The target was a CheW-like domain-containing protein from Nitrospirota.

Target sequence: MSLRGRQNSTTRPLQTASFLVVRVGLSYLALPATGVRGVLTSEEAGHEQTVTEAGSVYRQVDLARQLSIVADLSGPEMRTVLYSTGRSQGAMAVEQVVGLIDVEPNECLPLPAQFRGDERNWFGGMMLYQDQLVLILNPSWALGELSSAEAAPRGQVEQSMRATPVTLGESC

Starting nanobody (VHH) sequence: EVQLVESGGGLVQPGRSLTLSCAASGFTFSNYIMGWYRQAPGKQRELVAAILFGVTTYADSVKGRFTISRDNAKNSIYLQMNSLRPEDTALYYCAAKDLRRNTSYWGQGTQVTVSS

Folding the sequences together gives this model.
Amino acid sequence: MSLRGRQNSTTRPLQTASFLVVRVGLSYLALPATGVRGVLTSEEAGHEQTVTEAGSVYRQVDLARQLSIVADLSGPEMRTVLYSTGRSQGAMAVEQVVGLIDVEPNECLPLPAQFRGDERNWFGGMMLYQDQLVLILNPSWALGELSSAEAAPRGQVEQSMRATPVTLGESC
Amino acid sequence: EVQLVESGGGLVQPGRSLTLSCAASGFTFSNYIMGWYRQAPGKQRELVAAILFGVTTYADSVKGRFTISRDNAKNSIYLQMNSLRPEDTALYYCAAKDLRRNTSYWGQGTQVTVSS
């Protein structure tokens, strides 16, 4: 027994998921970090219909319109998130990038019953972050890969979030 | 082969500054969350700072005192640690999280000791 106590050097004991947390209007959204390919200022992204970065072309996706959320994309915290699912890719403007988080499986919550029908295709779950309800965006829906990728009805996302109980006991 | 090599640790007095460096080889930074973690004796390893495409996050205990930065040309990240306190004493690790493979790579660590 020549090395004691070194058996506990950290490994990856749990499969955590990393998320980029963003704000659009009054809504906080989480993007799975696995698909993030860039985070650009408005100066870096430009004003064209497409954004080219590292040899790849990203079409602008109006995420606020897709979610039917009122947003002000003129502020200095605005960022364009370049995202790829591997099948498609797009550039999503957000009002703010809040940060990067790692989430353990028990911190990711399923959508409660207040989220009905097509809403369950828009989001893959939710979490609490800094006392804010954060919805985990389904990138395949946001990028138009799903057959029913219609925009959310106006106000529905906000209404569903408002009706959600703050204290949830189940995890994803 | 992915390798991360930390440097810049040492013994310093409270209130002083240190800069940690982490040189990476065997990959390009664009697909990785790069970060600094620390582990004090008897404590769990905790995130200190992370960076992805210029987006930074910090532990509450270091906000305003520590700054992470990235130099893609040198394939390196840095941690500027200002206003050091005894409670910052720890082994500091550079880490790279491969977003596509959901795997993490770790350096060997560099010791920072803040003592009167």

Every structure and binding outcome described here was computed, with none measured in an experiment.

## Round 1: K97L

The change K97L, in the nanobody's CDR3, was expected to reduce affinity sharply. Lysine had formed a salt bridge with target D102 and hydrogen bonds to target T16 and S18. A leucine side chain can make neither kind of bond, which may be why the variant could not be placed reliably on the target. The starting design remained the template, the best variant so far and the base for further changes.

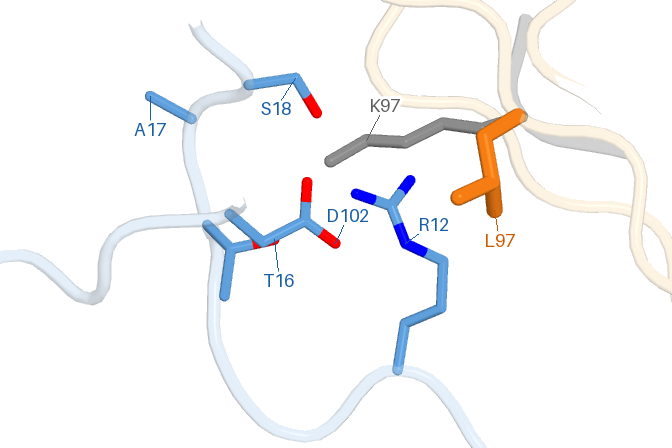
K97L laid onto the earlier pose, with the old side chain gray, the new one orange, and target residues including T16, S18 and D102 blue. Dashes in these pictures mark polar contacts in a single prediction; the text goes by what most predictions agree on, which may be fewer bonds.

## Round 2: T103E

Further along CDR3, T103E left predicted affinity about the same. Threonine had only grazed target R12, whereas glutamate lay against target R6 and formed a salt bridge with it in a shifted pose. A new charge pair need not bring a net benefit, since charged groups give up favorable contacts with water to meet. The change was not kept.

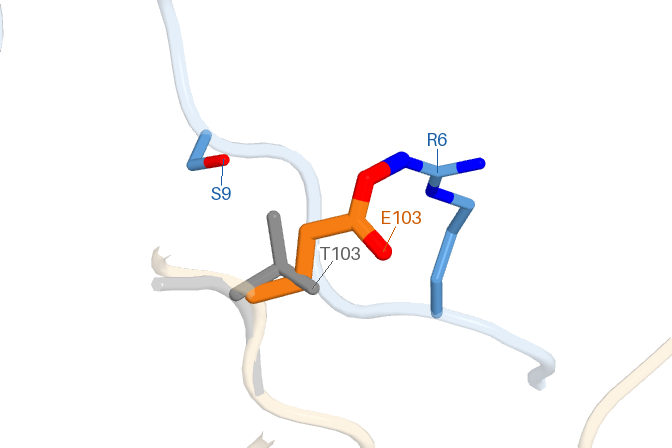
T103E with target R6 and S9, the old binder laid onto the new pose.

## Round 3: V55Y

V55Y, in CDR2, brought a large drop in expected affinity. Valine had nestled among target L20, V39, V97 and G99, a hydrophobic patch formed by strand residues. With tyrosine there was no dependable model of the complex, suggesting that its ring was too bulky for the site. Valine stayed.

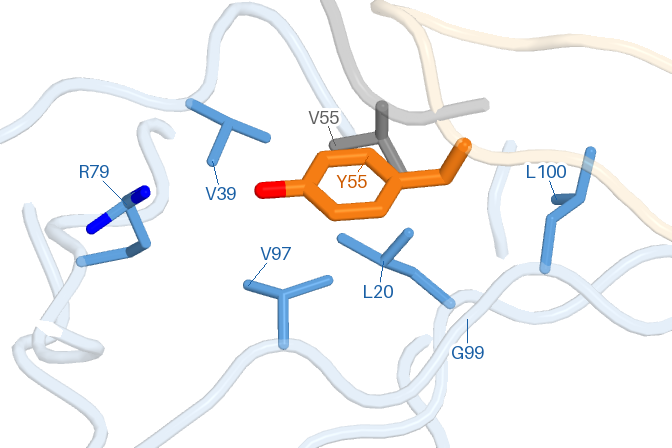
V55Y among target L20, V39, V97 and G99.

## Round 4: V55L

The milder change V55L was also expected to reduce affinity greatly. Leucine preserved the hydrophobic character that suited target L20, V39 and V97, yet no convincing binding arrangement emerged. It reaches further than valine and branches at a different carbon, so the patch probably selected for size and shape as well. The template was unchanged.

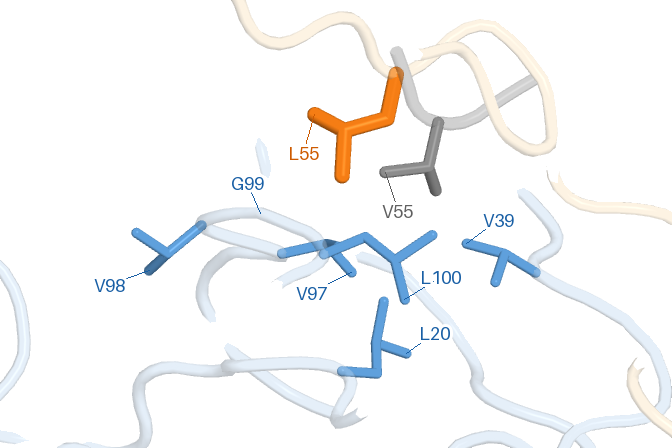
V55L beside target L20, V39, V97 and L100.

## Round 5: G54S

Next door in CDR2, G54S was expected to enhance affinity substantially. Glycine had made no lasting contact, while serine hydrogen-bonded to the backbone of target V39. Binder F53 lost its contact with V39, but binder L52 gained one with target V36. Further away, binder S104 and W106 formed backbone hydrogen bonds with target R12 and T10, respectively.

The small hydroxyl side chain may have anchored CDR2 and helped the rest of the nanobody settle. This variant became the template.

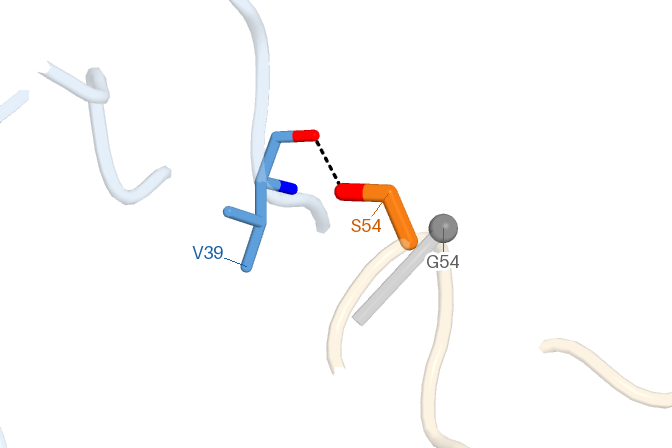
G54S next to target V39.

## Round 6: S54D and R100I

Together, S54D in CDR2 and R100I in CDR3 were predicted to reduce affinity. Aspartate only brushed target V39, without serine's hydrogen bond, and binder W106 lost its backbone bond to target T10. Isoleucine removed a positive charge that had sat near target R37 but found no stable contact itself. Losing the serine bond may have outweighed any relief from repulsion, though neither change was tested alone. Both were dropped.

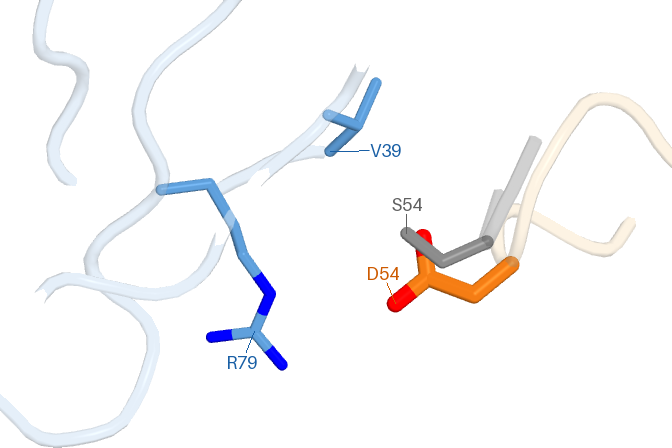
S54D with target V39 and R79.

## Round 7: N102K

Expected affinity rose with N102K in CDR3. Lysine kept asparagine's backbone hydrogen bond with target L14 but no longer packed against that residue. Elsewhere, binder L99 came to rest on target S18 and binder T103 on target T11, while binder K97 lost its hydrogen bond to S18.

The new lysine formed no salt bridge, so its own contacts did not explain the gain, and the effect may have been indirect. N102K joined G54S in the template.

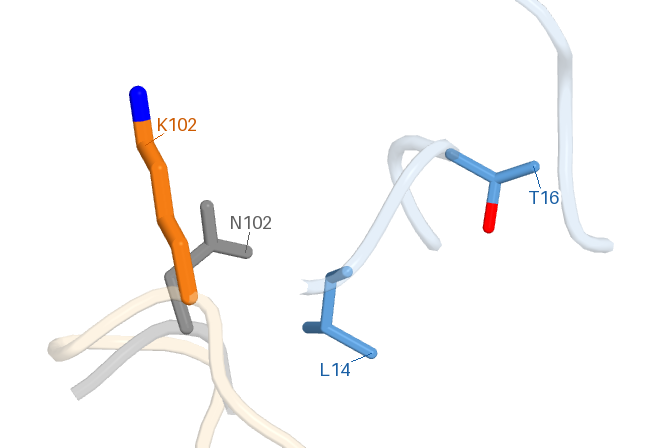
N102K alongside target L14 and T16.

## Round 8: F53I

Back in CDR2, F53I was expected to reduce affinity. Isoleucine touched target V36, R37 and G38 just as phenylalanine had, although binder L99 lost its contact with target S18. Having the same neighbors does not ensure the same fit, and the broad aromatic ring may have covered this stretch more fully. Phenylalanine was retained.

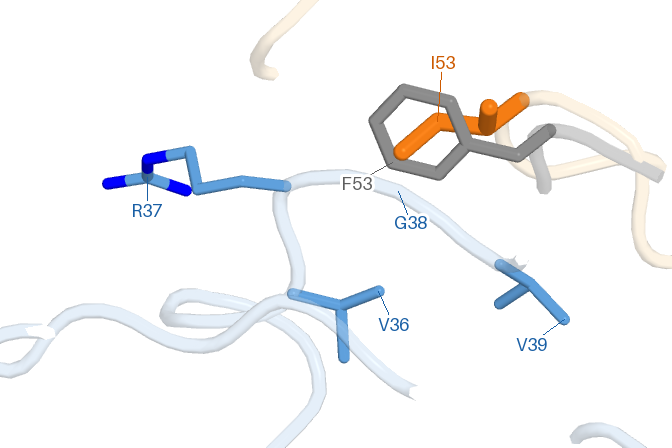
F53I against target V36, R37, G38 and V39.

## Round 9: T57I

Predicted affinity fell steeply with T57I, another CDR2 change. Threonine had hydrogen-bonded to the backbone of target L100, and the isoleucine variant had no trustworthy placement. Isoleucine branches as threonine does but is larger and lacks the hydroxyl, so it probably deprived that backbone of a polar partner. The template kept T57.

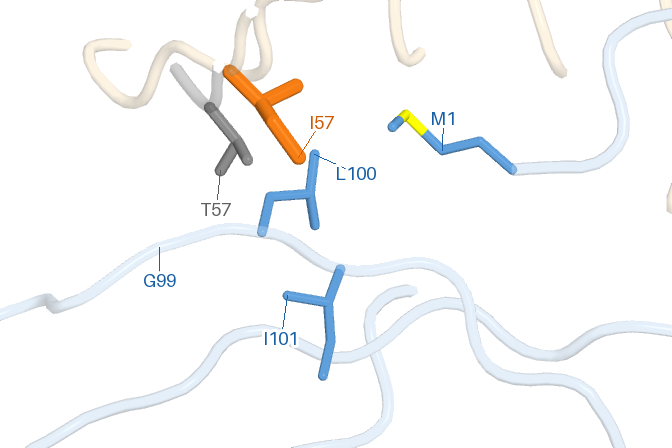
T57I near target G99, L100 and I101.

## Round 10: L52V and S104R

Pairing L52V in CDR2 with S104R in CDR3 was expected to reduce affinity severely. Leucine had rested on target V36 and L100, and serine had bonded to the backbone of target R12 through both its own backbone and its side chain. The new complex was too uncertain to interpret. Valine might have been too short, or arginine might have been repelled by R12, but the pairing left the cause open. Neither was carried forward.

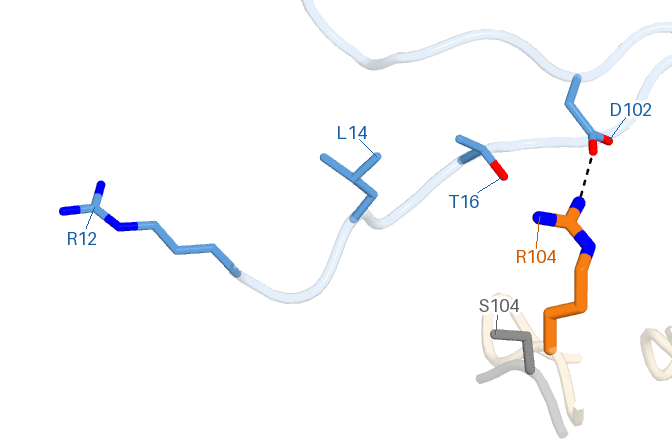
S104R with target R12, L14, T16 and D102.

## Round 11: T57R and K97Y

T57R in CDR2 and K97Y in CDR3 together produced a large predicted loss of affinity. They removed the threonine that bonded to the backbone of target L100 and the lysine that lay against target L14 and paired with target D102. No reliable pose was found. This agreed with the earlier single changes at these positions, without showing how much either new residue contributed. The template stood.

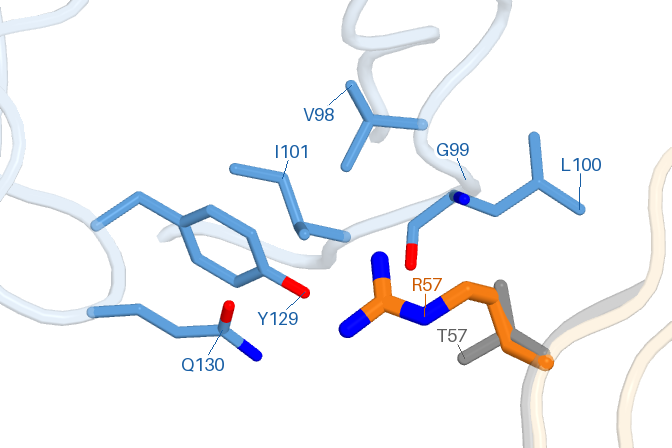
T57R laid onto the earlier pose, with target G99, L100, I101 and Y129.

## Round 12: S104E

S104E in CDR3 made little difference to expected affinity. Glutamate preserved the backbone-to-backbone bond with target R12 and traded serine's side-chain hydrogen bond for packing against target R12 and L14. Binder T103 meanwhile lost touch with target T11. The gains and losses may have cancelled, and no salt bridge to R12 appeared despite the opposite charges. The change was set aside.

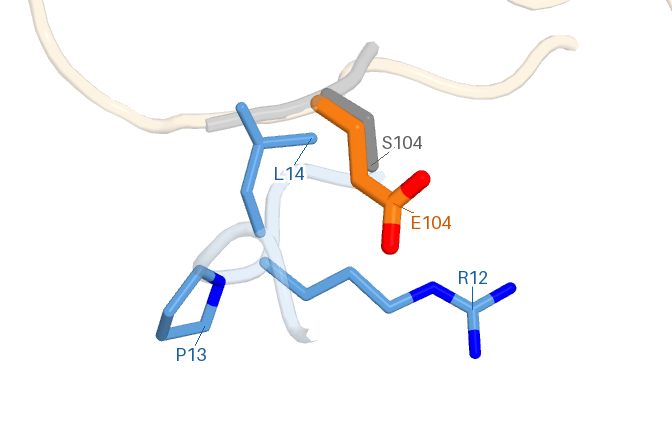
S104E beside target R12, P13 and L14.

## Round 13: V55L and T103V

Combining V55L in CDR2 with T103V in CDR3 was expected to reduce affinity by a wide margin. Leucine still reached target L20 and V39 but lost valine's contacts with target V97, G99 and L100. Binder V103 touched target T11 as threonine had, and binder R100 sat close to the like-charged target R37. V55L was the likelier cause, since it had fared poorly alone in round 4. Neither change was adopted.

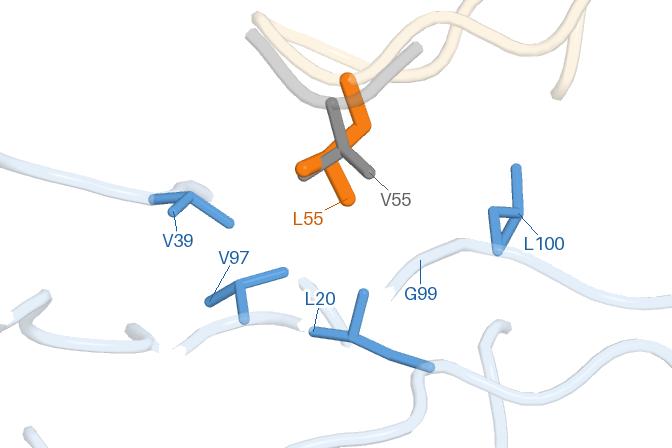
V55L with target L20, V39, V97, G99 and L100.

## Round 14: L52F and F53D

The adjacent CDR2 changes L52F and F53D lowered predicted affinity drastically. The original leucine and phenylalanine had together covered target V36, R37, G38 and L100, and their replacements yielded no credible bound structure. A ring at binder position 52 may have crowded the interface, while aspartate at 53 removed a large nonpolar surface, whatever its attraction to R37. These effects could not be separated, and the template stayed as it was.

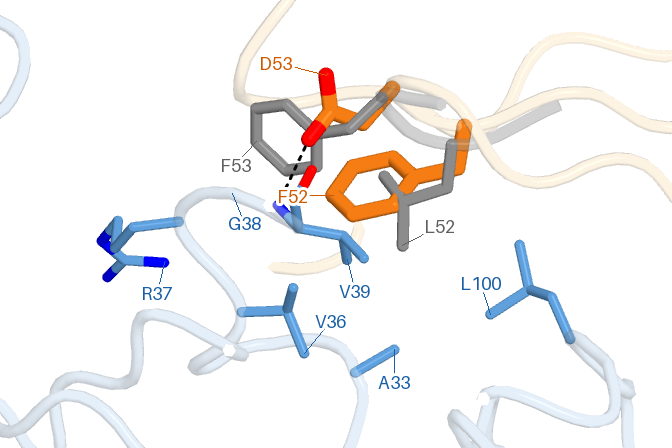
L52F and F53D around target V36, R37, G38 and L100.

## Round 15: T103M and S104I

In CDR3, T103M and S104I together were expected to enhance affinity. Methionine extended threonine's contact with target T11 to R12 and P13. Isoleucine gave up serine's side-chain hydrogen bond but kept the backbone pairing with target R12 and packed against R12 and L14. Binder R45 was no longer near the like-charged R12, while binder L99 and W106 lost their packing on target S18 and R12, respectively.

Broader nonpolar contact along this target strand plausibly helped, though neither change could be credited alone. Both entered the template.

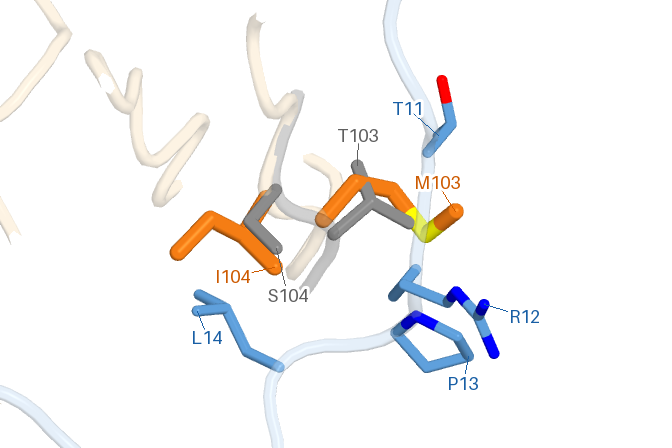
T103M and S104I along target T11, R12, P13 and L14.

## The highest-ranked variant

The best design in the series carried G54S, N102K, T103M and S104I. Its interface was modelled with confidence, and its predicted affinity was far above that of the start.

Final sequence: EVQLVESGGGLVQPGRSLTLSCAASGFTFSNYIMGWYRQAPGKQRELVAAILFSVTTYADSVKGRFTISRDNAKNSIYLQMNSLRPEDTALYYCAAKDLRRKMIYWGQGTQVTVSS

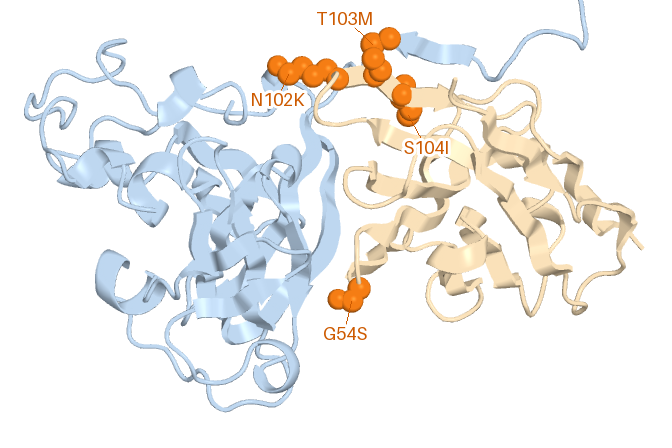
The whole final complex, with the target pale blue, the binder pale orange and the side chains that differ from the start as orange spheres.

## What this target wants from a binder

The predictions favored a closely fitted CDR2. That meant a compact valine at binder position 55 for the patch around target L20, V39 and V97, and an aromatic ring at 53 over target V36 to G38. Small hydroxyl side chains at 54 and 57 bonded to the backbones of target V39 and L100. Leucine at 52 spanned target V36 and L100, though it was never varied alone.

In CDR3, they favored lysine at 97 opposite target D102, and backbone pairing from binder positions 102 and 104 to target L14 and R12, continued by framework W106 to target T10. Side chains along this stretch were more open to change, with lysine at 102 and the nonpolar pair of methionine and isoleucine at 103 and 104 ranking best.

The computed outcomes argued against enlarging binder V55 or putting aliphatic side chains in place of F53, T57 or K97. Acidic residues near the target's arginines offered no predicted advantage: glutamate at 103 or 104 made little difference, and aspartate at 53 or 54 appeared only in pairs expected to reduce affinity.